The target is limonene-1,2-epoxide hydrolase from Acetobacteraceae.

Target sequence: MSDAGETVRQFVASFEQRDADLLGTSFDDAIVFSNHGAPEVRGKENVVQVWKRVFETFAQVRFETIHQAVNGAIVLAEQIHHLALPGRESAPIPNMATYEVRNGRIVLWHDYSDGQSARAALNATKPLAASQS

Starting minibinder sequence: MAEELTVKELLELIDEVAKEILGDEIDDPLYQPYLLVIFIYVTFYYFSYAAYLKQKGDGDDEEVREELKKELKEFIREEFEEVKEEIEELR

Folding the sequences together gives this model.
């Protein structure tokens, strides 16, 4: 396994600990992160804060790698993001991610997700109750 | 820093738009997985957009909060329109 591939595997596996500061140890100081059509978030501190909010919201966050391909510093990964609200079953959200790794640190991370595939996967399983308030 | 929306406020916005687009169909259990997916996507979109605006450091807190709500409602509306089309095609 290449150094870039191993870096990403370890990073992805760490999400289950729900520790944004731990995630930050994998980031370059000038990391660029984007997801779900939102504008890019730049800088390690800013990206860590995004993930602190995510971990505060979801009781479970586990990234499962389905396939991973590596070409030099570039890593492409097909993943399932298993997310659960407090007291709820996890939802399996399909995701494609791209990473660039330099000097053992992630300098670029883009997440792509497909809502239609996520909805189809959930319809094939037991429905989860929606939170209403 | 701009005052952020709470999880409860996010859920209220999602529910508001869901009722606007789906009306009474929102109560059908068939839609529950769709609502969950939308909540997840909206949450990630919101946290990222809020962080983006924070890193710019401009505007007063209320103006930033209103921009976030506007962008978020537009995002939610697009998601529900897509879901509505998917369900209509299945019927």
């Amino acid at each position: 396994m290449s150094d870039a591939g191993e870096t990403v595997r370890q990073f992805v596996a760490s999400f289950e600990q729900r520790d944004a500061d731990l995630l930050g140890t994998s980031f370059d100081d000038a990391i660029v992160f984007s997801n779900h059509g939102a504008p890019e978030v730049r800088g390690k501190e800013n990206v860590v804060q995004v993930w602190k909010r995510v971990f505060e919201t979801f009781a479970q966050v586990r990234f499962e790698t389905i396939h991973q391909a590596v070409n030099g510093a570039i890593v492409l990964a097909e993943q399932i993001h298993h997310l659960a609200l407090p007291g709820r079953e996890s939802a399996p959200i399909p995701n494609m991610a791209t990473y660039e790794v330099r000097n053992g640190r992630i300098v670029l991370w883009h997440d792509y997700s497909d809502g239609q595939s996520a909805r189809a996967a959930l319809n094939a399983t037991k429905p989860l109750a929606a939170s209403q308030s | 820093m701009a005052e952020e929306l709470t999880v409860k406020e996010l859920l209220e916005l999602i529910d508001e738009v869901a009722k606007e687009i789906l009306g009474d169909e929102i109560d059908d259990p068939l839609y529950q997985p769709y609502l969950l997916v939308i909540f997840i996507y909206v949450t990630f979109y919101y946290f990222s957009y809020a962080a983006y605006l924070k890193q710019k450091g401009d505007g007063d807190d209320e103006e930033v909060r209103e921009e976030l709500k506007k962008e978020l409602k537009e995002f939610i509306r697009e998601e529900f329109e897509e879901v509505k089309e998917e369900i209509e095609e299945l019927r």

All structures and effects on binding described here were predicted by computation, and none was measured in a laboratory.

## Round 1: I40A

Ile40, on the binder's second helix, packed against the target's Phe58, Leu83 and Ile93. With the mutation I40A, predicted affinity fell sharply, and the complex could no longer be modelled with confidence. Alanine's methyl group is probably too short to fill this hydrophobic patch. The starting sequence remained the working design.

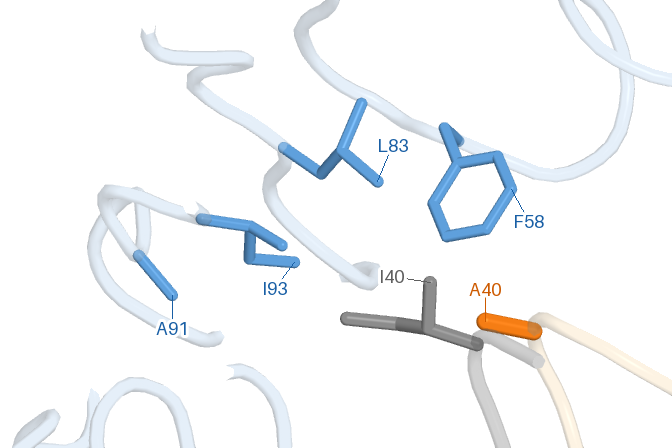
I40A near the target's Phe58, Leu83 and Ile93, with the old side chain gray, the new one orange and target residues blue. These views use one predicted model apiece and draw its polar contacts as dashes; a bond that most other predictions lack is treated as absent in the text.

## Round 2: E4F

E4F replaced a binder loop glutamate that formed a salt bridge with the target's Arg53. The modelled interaction got stronger, and this variant became the working design.

Phe4 itself made no lasting contact with the target. Instead, the neighboring Glu3 took over the salt bridge, which may explain why the charge was expendable. Elsewhere, binder Leu36 left target Ala91 and binder Phe39 left target Phe58. These shifts do not clearly explain the gain.

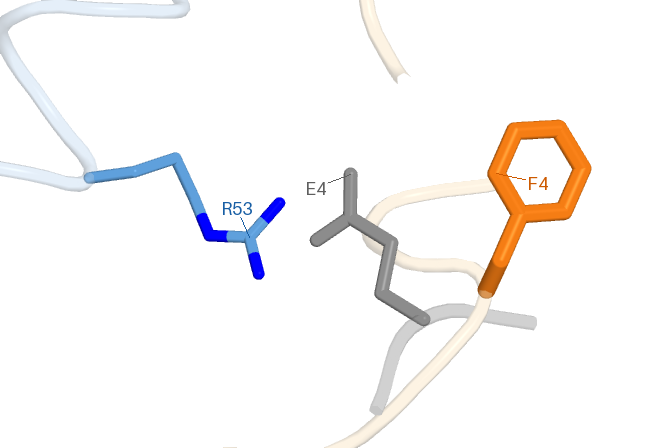
E4F shown with the target's Arg53.

## Round 3: V37G

The binder's Val37, on the second helix, rested against Ala118 and Arg119 in a target helix. V37G was predicted to impair binding severely, leaving no reliable placement of the binder. Glycine offers no side chain for packing and tends to loosen helices, and either effect could be responsible.

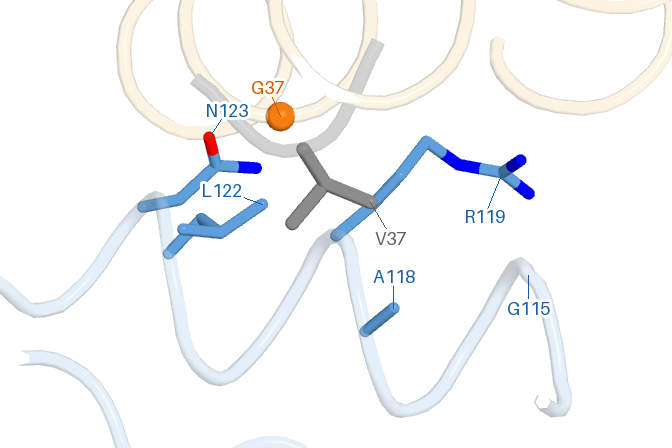
V37G beside the target's Ala118, Arg119 and Leu122.

## Round 4: F4W, Y34L and V37I

This round combined F4W, Y34L and V37I. In the binder, Phe4 had no regular partner, Tyr34 lay against target Arg119 and hydrogen-bonded to Asn123, and Val37 touched target Ala118 and Arg119.

The variant was predicted to bind far more weakly, with no trustworthy binding mode. Leucine cannot supply tyrosine's hydrogen bond, a plausible cost, but the three mutations cannot be judged separately here.

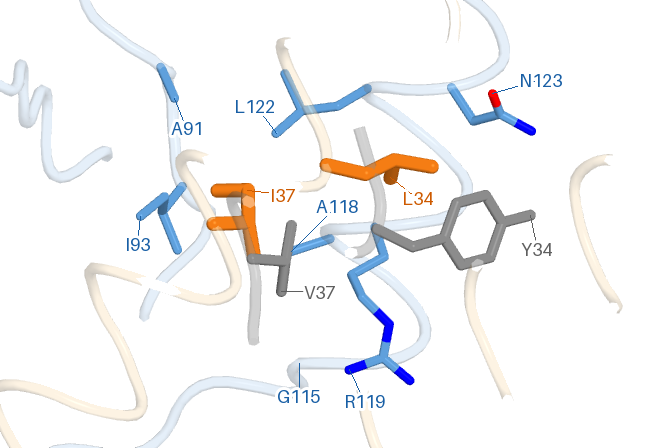
Y34L and V37I near the target's Ala118, Arg119, Leu122 and Asn123.

## Round 5: P33N

Binder Pro33, early in the second helix, only grazed the target's Leu122, Asn123 and Lys126. Predicted affinity fell with P33N, so the working design was unchanged. Asn33 did settle against target Asn123, and the contacts give no evident reason for the decline.

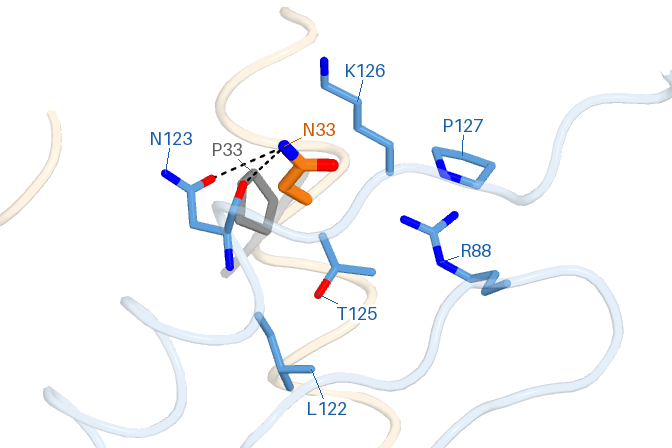
P33N beside the target's Leu122, Asn123 and Lys126.

## Round 6: L5Q

L5Q put a polar side chain in place of a binder loop leucine that brushed the target's Arg53. The modelled interaction got weaker. Gln5 found no consistent partner, and binder Tyr41 lost its packing on target Ile93. Leucine may have helped position the binder indirectly, though the link to that distant contact is unclear.

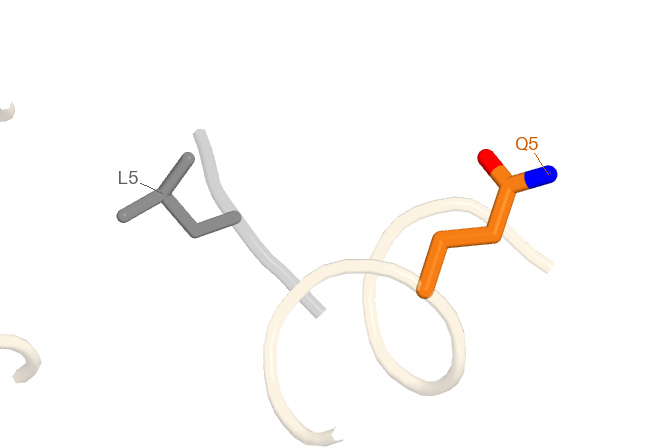
L5Q, with the old binder superimposed on the new pose and no target residue near enough to draw.

## Round 7: F47L

Phe47, on the binder's second helix, spanned Arg53, Val54 and Thr57 along a target helix. F47L was predicted to destabilize the complex greatly.

Leu47 still reached Arg53 and Val54 but not Thr57, while binder Leu36 regained target Ala91. Being hydrophobic was apparently not enough, and this surface seems to need the breadth of an aromatic ring.

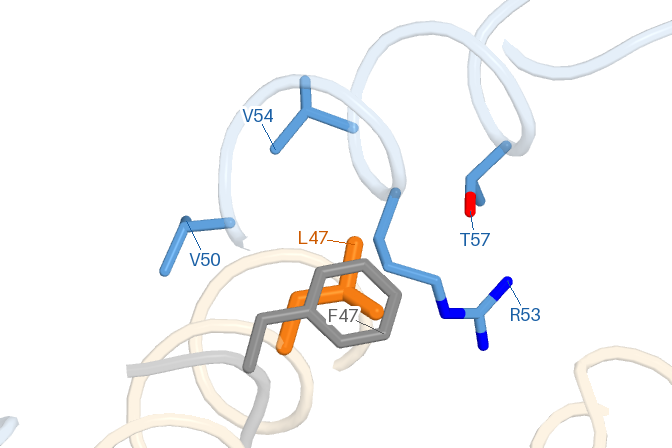
F47L against the target's Arg53, Val54 and Thr57.

## Round 8: S48T

The binder's Ser48, also on the second helix, hydrogen-bonded to Asn35 in a target loop. With S48T, predicted affinity rose, and the mutation joined E4F in the working design.

Thr48 packed against the target's Phe33, Asn35 and Ala38, and binder Gln55 gained packing on target Arg42. Threonine keeps a hydroxyl while adding a methyl group, which probably filled space that serine had left empty.

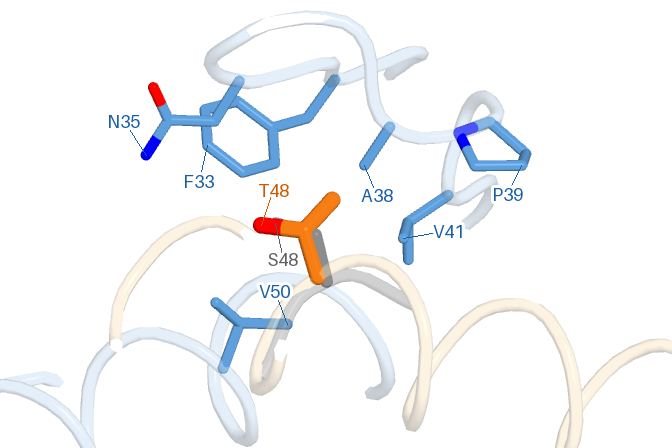
S48T among the target's Phe33, Asn35 and Ala38.

## Round 9: P33N, V37I and Q55S

P33N, V37I and Q55S were made together along the binder's second helix. Pro33 had lightly touched target Leu122 and Lys126, Val37 had packed on Ala118 and Leu122, and Gln55 had lain against Arg42 and hydrogen-bonded to its backbone. The combination was predicted to bind more tightly, and all three mutations entered the working design.

Asn33 now met target Leu128, and Ile37 covered Ala118, Arg119 and Leu122. Ser55 gave up Arg42 and only skimmed Asn46, while binder Tyr41 gained target Ala118. Isoleucine's extra carbon may improve the fit, but no single mutation can be credited. P33N had lowered predicted affinity alone, and V37I had been in round 4's discarded combination, so the surrounding sequence seems to matter.

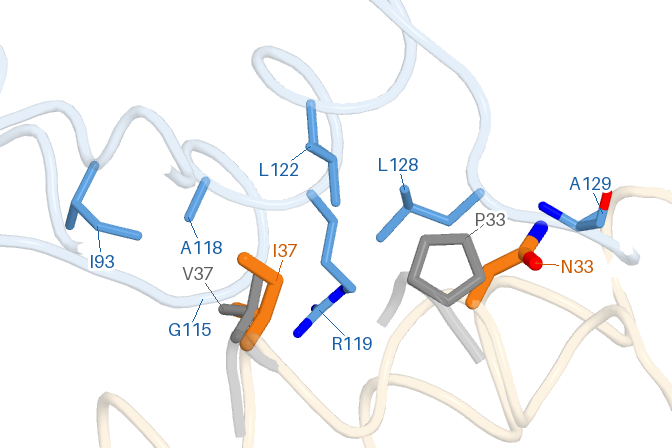
P33N and V37I near the target's Ala118, Arg119, Leu122 and Leu128.

## Round 10: I40A

I40A was applied to the updated working design, where binder Ile40 still sat against the target's Phe58, Leu83 and Ile93. Once more the modelled interaction got much weaker, and no dependable pose emerged. The gains elsewhere apparently could not make up for lost packing on this patch.

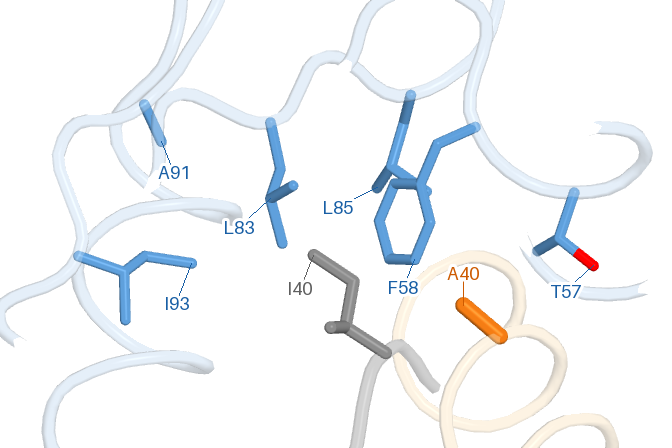
I40A facing the target's Phe58, Leu83, Leu85 and Ile93.

## Round 11: E86L

Glu86, on the binder's third helix, formed a salt bridge with the target's Arg119. E86L brought a steep fall in predicted affinity.

Leu86 hardly reached the arginine. Binder Tyr34 also lost its packing on target Asn123, and binder Tyr41 on target Ala118. The charge pair probably helps hold this target helix against the binder, a job an uncharged leucine cannot do.

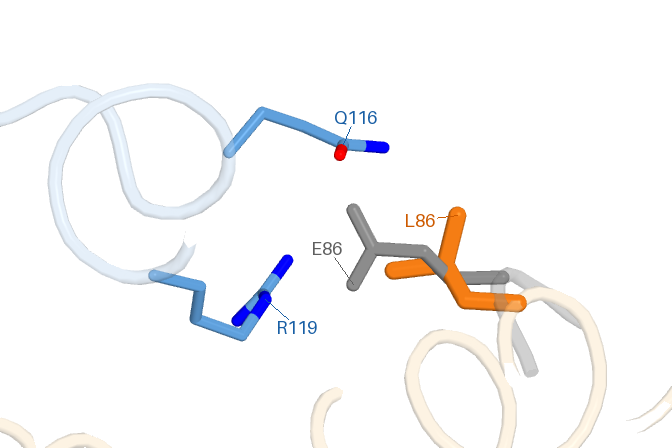
E86L beside the target's Gln116 and Arg119.

## Round 12: F47D

F47D swapped the binder ring lying across target Arg53, Val54 and Thr57 for a short acidic side chain. It was predicted to impair binding heavily, and the binder's position became uncertain. Although Arg53 might seem to invite a negative charge, aspartate covers little surface and is costly to bury beside valine. Like F47L, this suggests a need for broad nonpolar contact.

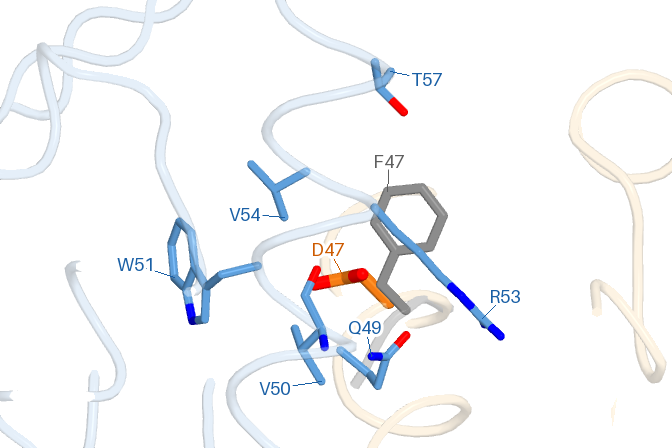
F47D superimposed on the earlier design's pose, near the target's Arg53, Val54 and Thr57.

## Round 13: Y52Q

Binder Tyr52, further along the second helix, packed against Pro39 in a target loop. The Y52Q variant was predicted to bind much more weakly.

Gln52 still touched Pro39, but binder Tyr45 lost target Gly37, Thr48 lost Ala38, and Ile40 lost Ile93. Aromatic rings stack well on proline, and a flexible glutamine may be unable to steady the helix against this loop.

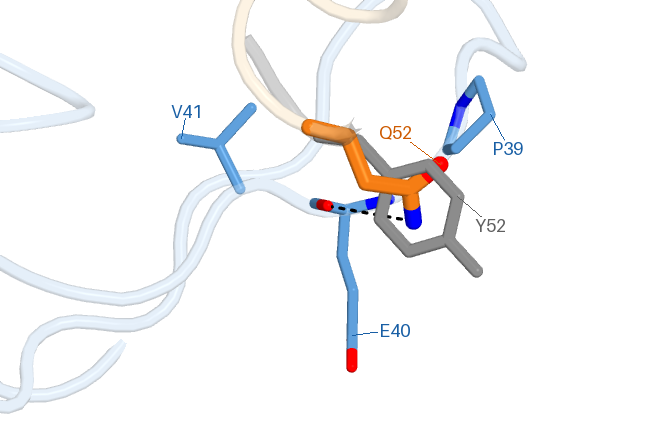
Y52Q next to the target's Pro39, Glu40 and Val41.

## Round 14: I40F, F75S and V83Y

The mutations here were I40F, F75S and V83Y. Binder Ile40 occupied the target patch of Phe58, Leu83 and Ile93. On the binder's third helix, Phe75 had marginal contact with target His36, and Val83 leaned on target Arg119.

Together they were predicted to destabilize the complex markedly, and no convincing arrangement was found. The larger rings at 40 and 83 might crowd the interface, or Ser75 might weaken the binder's own packing, but this round cannot distinguish the causes.

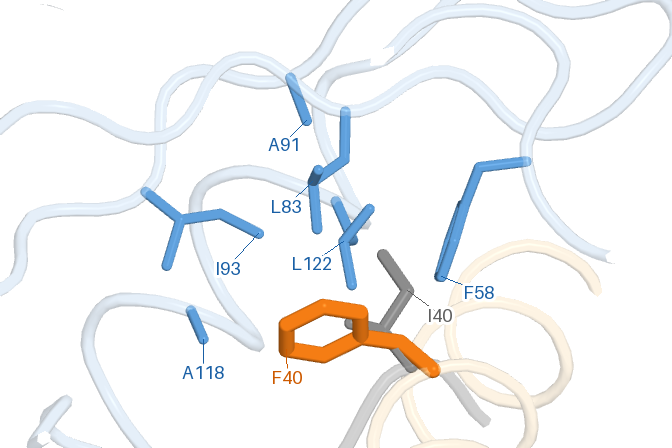
I40F near the target's Phe58, Leu83 and Ile93.

## Round 15: I37N, Y49M and E86Y

I37N, Y49M and E86Y each altered a binder contact: Ile37 with target Ala118, Arg119 and Leu122, Tyr49 with target Pro39, and Glu86's salt bridge with Arg119. Predicted affinity dropped a long way, and the binder could not be placed reliably.

Losing the salt bridge had already been costly in round 11. A polar residue at 37 and a missing ring at 49 may have added to the damage, though neither was tested alone.

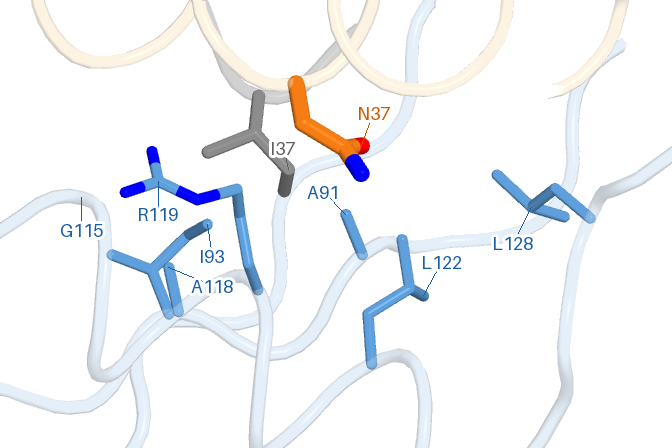
I37N superimposed on the earlier design's pose, near the target's Ala118, Arg119 and Leu122.

## Round 16: Y41F

Y41F removed only the hydroxyl of Tyr41 on the binder's second helix. This residue nestled among target His36, Ile93, Ser113, Asp114, Gly115 and Ala118, hydrogen-bonding to Ser113 and the Asp114 backbone. The modelled interaction became far weaker.

Phe41 kept Ile93, Gly115 and Ala118 but lost the rest, including the hydrogen bonds. Binder Ile37 left target Ala118 and Phe44 left His36, although Thr43 gained Thr57. The hydroxyl likely anchors the ring by satisfying polar groups in the target loop.

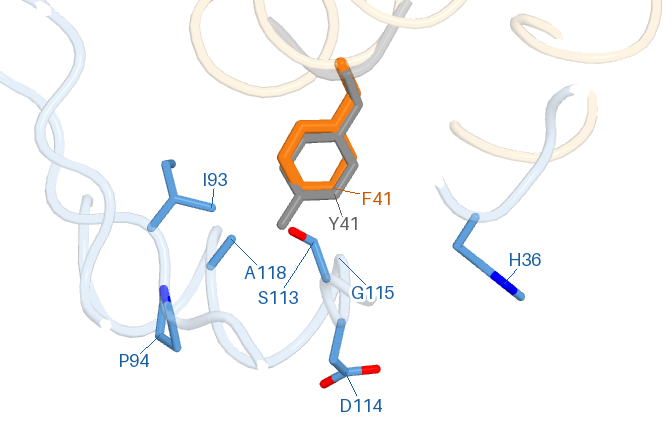
Y41F among the target's His36, Ile93, Ser113 and Asp114.

## Round 17: F4W, Y41F and Y52Q

F4W was combined with Y41F and Y52Q. Binder Phe4 had no stable target contact, Tyr41 hydrogen-bonded to target Ser113 and Asp114, and Tyr52 rested on target Pro39. This variant was predicted to bind far more weakly and yielded no credible pose. Each tyrosine mutation had been damaging alone, which probably suffices as an explanation and leaves the effect of F4W unknown.

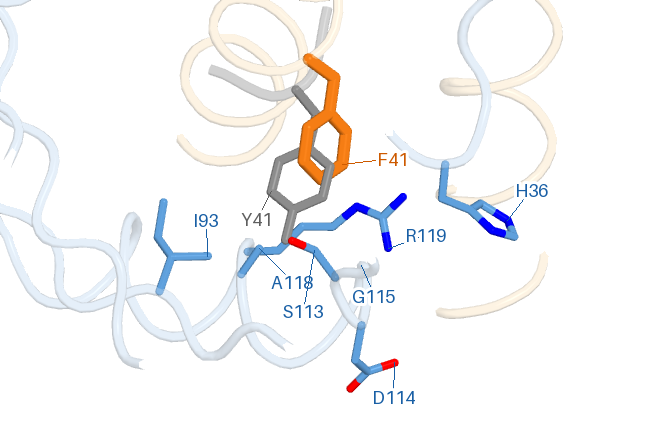
Y41F near the target's Ile93, Ser113, Asp114 and Gly115.

## The resulting design

The best design was the one from round 9, carrying E4F, P33N, V37I, S48T and Q55S. It was predicted to bind far more tightly than the starting sequence, with a confidently modelled interface.

Final sequence: MAEFLTVKELLELIDEVAKEILGDEIDDPLYQNYLLIIFIYVTFYYFTYAAYLKSKGDGDDEEVREELKKELKEFIREEFEEVKEEIEELR

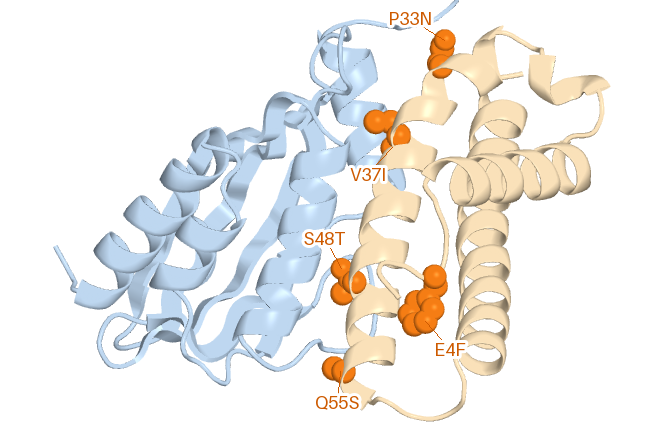
The whole final complex, with the target pale blue, the binder pale orange and side chains that differ from the start as orange spheres.

## What the target wants

The predictions favor a binder whose second helix presents a largely hydrophobic, aromatic face. Binder position 40 suits isoleucine against the target's Phe58, Leu83 and Ile93, and position 47 suits phenylalanine across Arg53, Val54 and Thr57. Position 37 suits valine or isoleucine against the target helix bearing Ala118, and position 52 suits tyrosine on Pro39. Binder Phe44 and Tyr45 also pack extensively but were never varied.

The favored polar groups are specific: the Tyr41 hydroxyl for target Ser113 and the Asp114 backbone, and Glu86 for target Arg119, which also pairs with binder Glu82. Position 48 favors threonine, which in the final model both packs on target Phe33 and Ala38 and hydrogen-bonds to Asn35.

The predictions argue against stripping the side chains at binder positions 37 or 40, replacing the rings at 47 or 52 with smaller residues, making Leu5 polar, or removing the hydroxyl at 41 or the charge at 86. Positions 4, 33 and 55, at the margins, allowed more freedom, though the last two did so only in combination.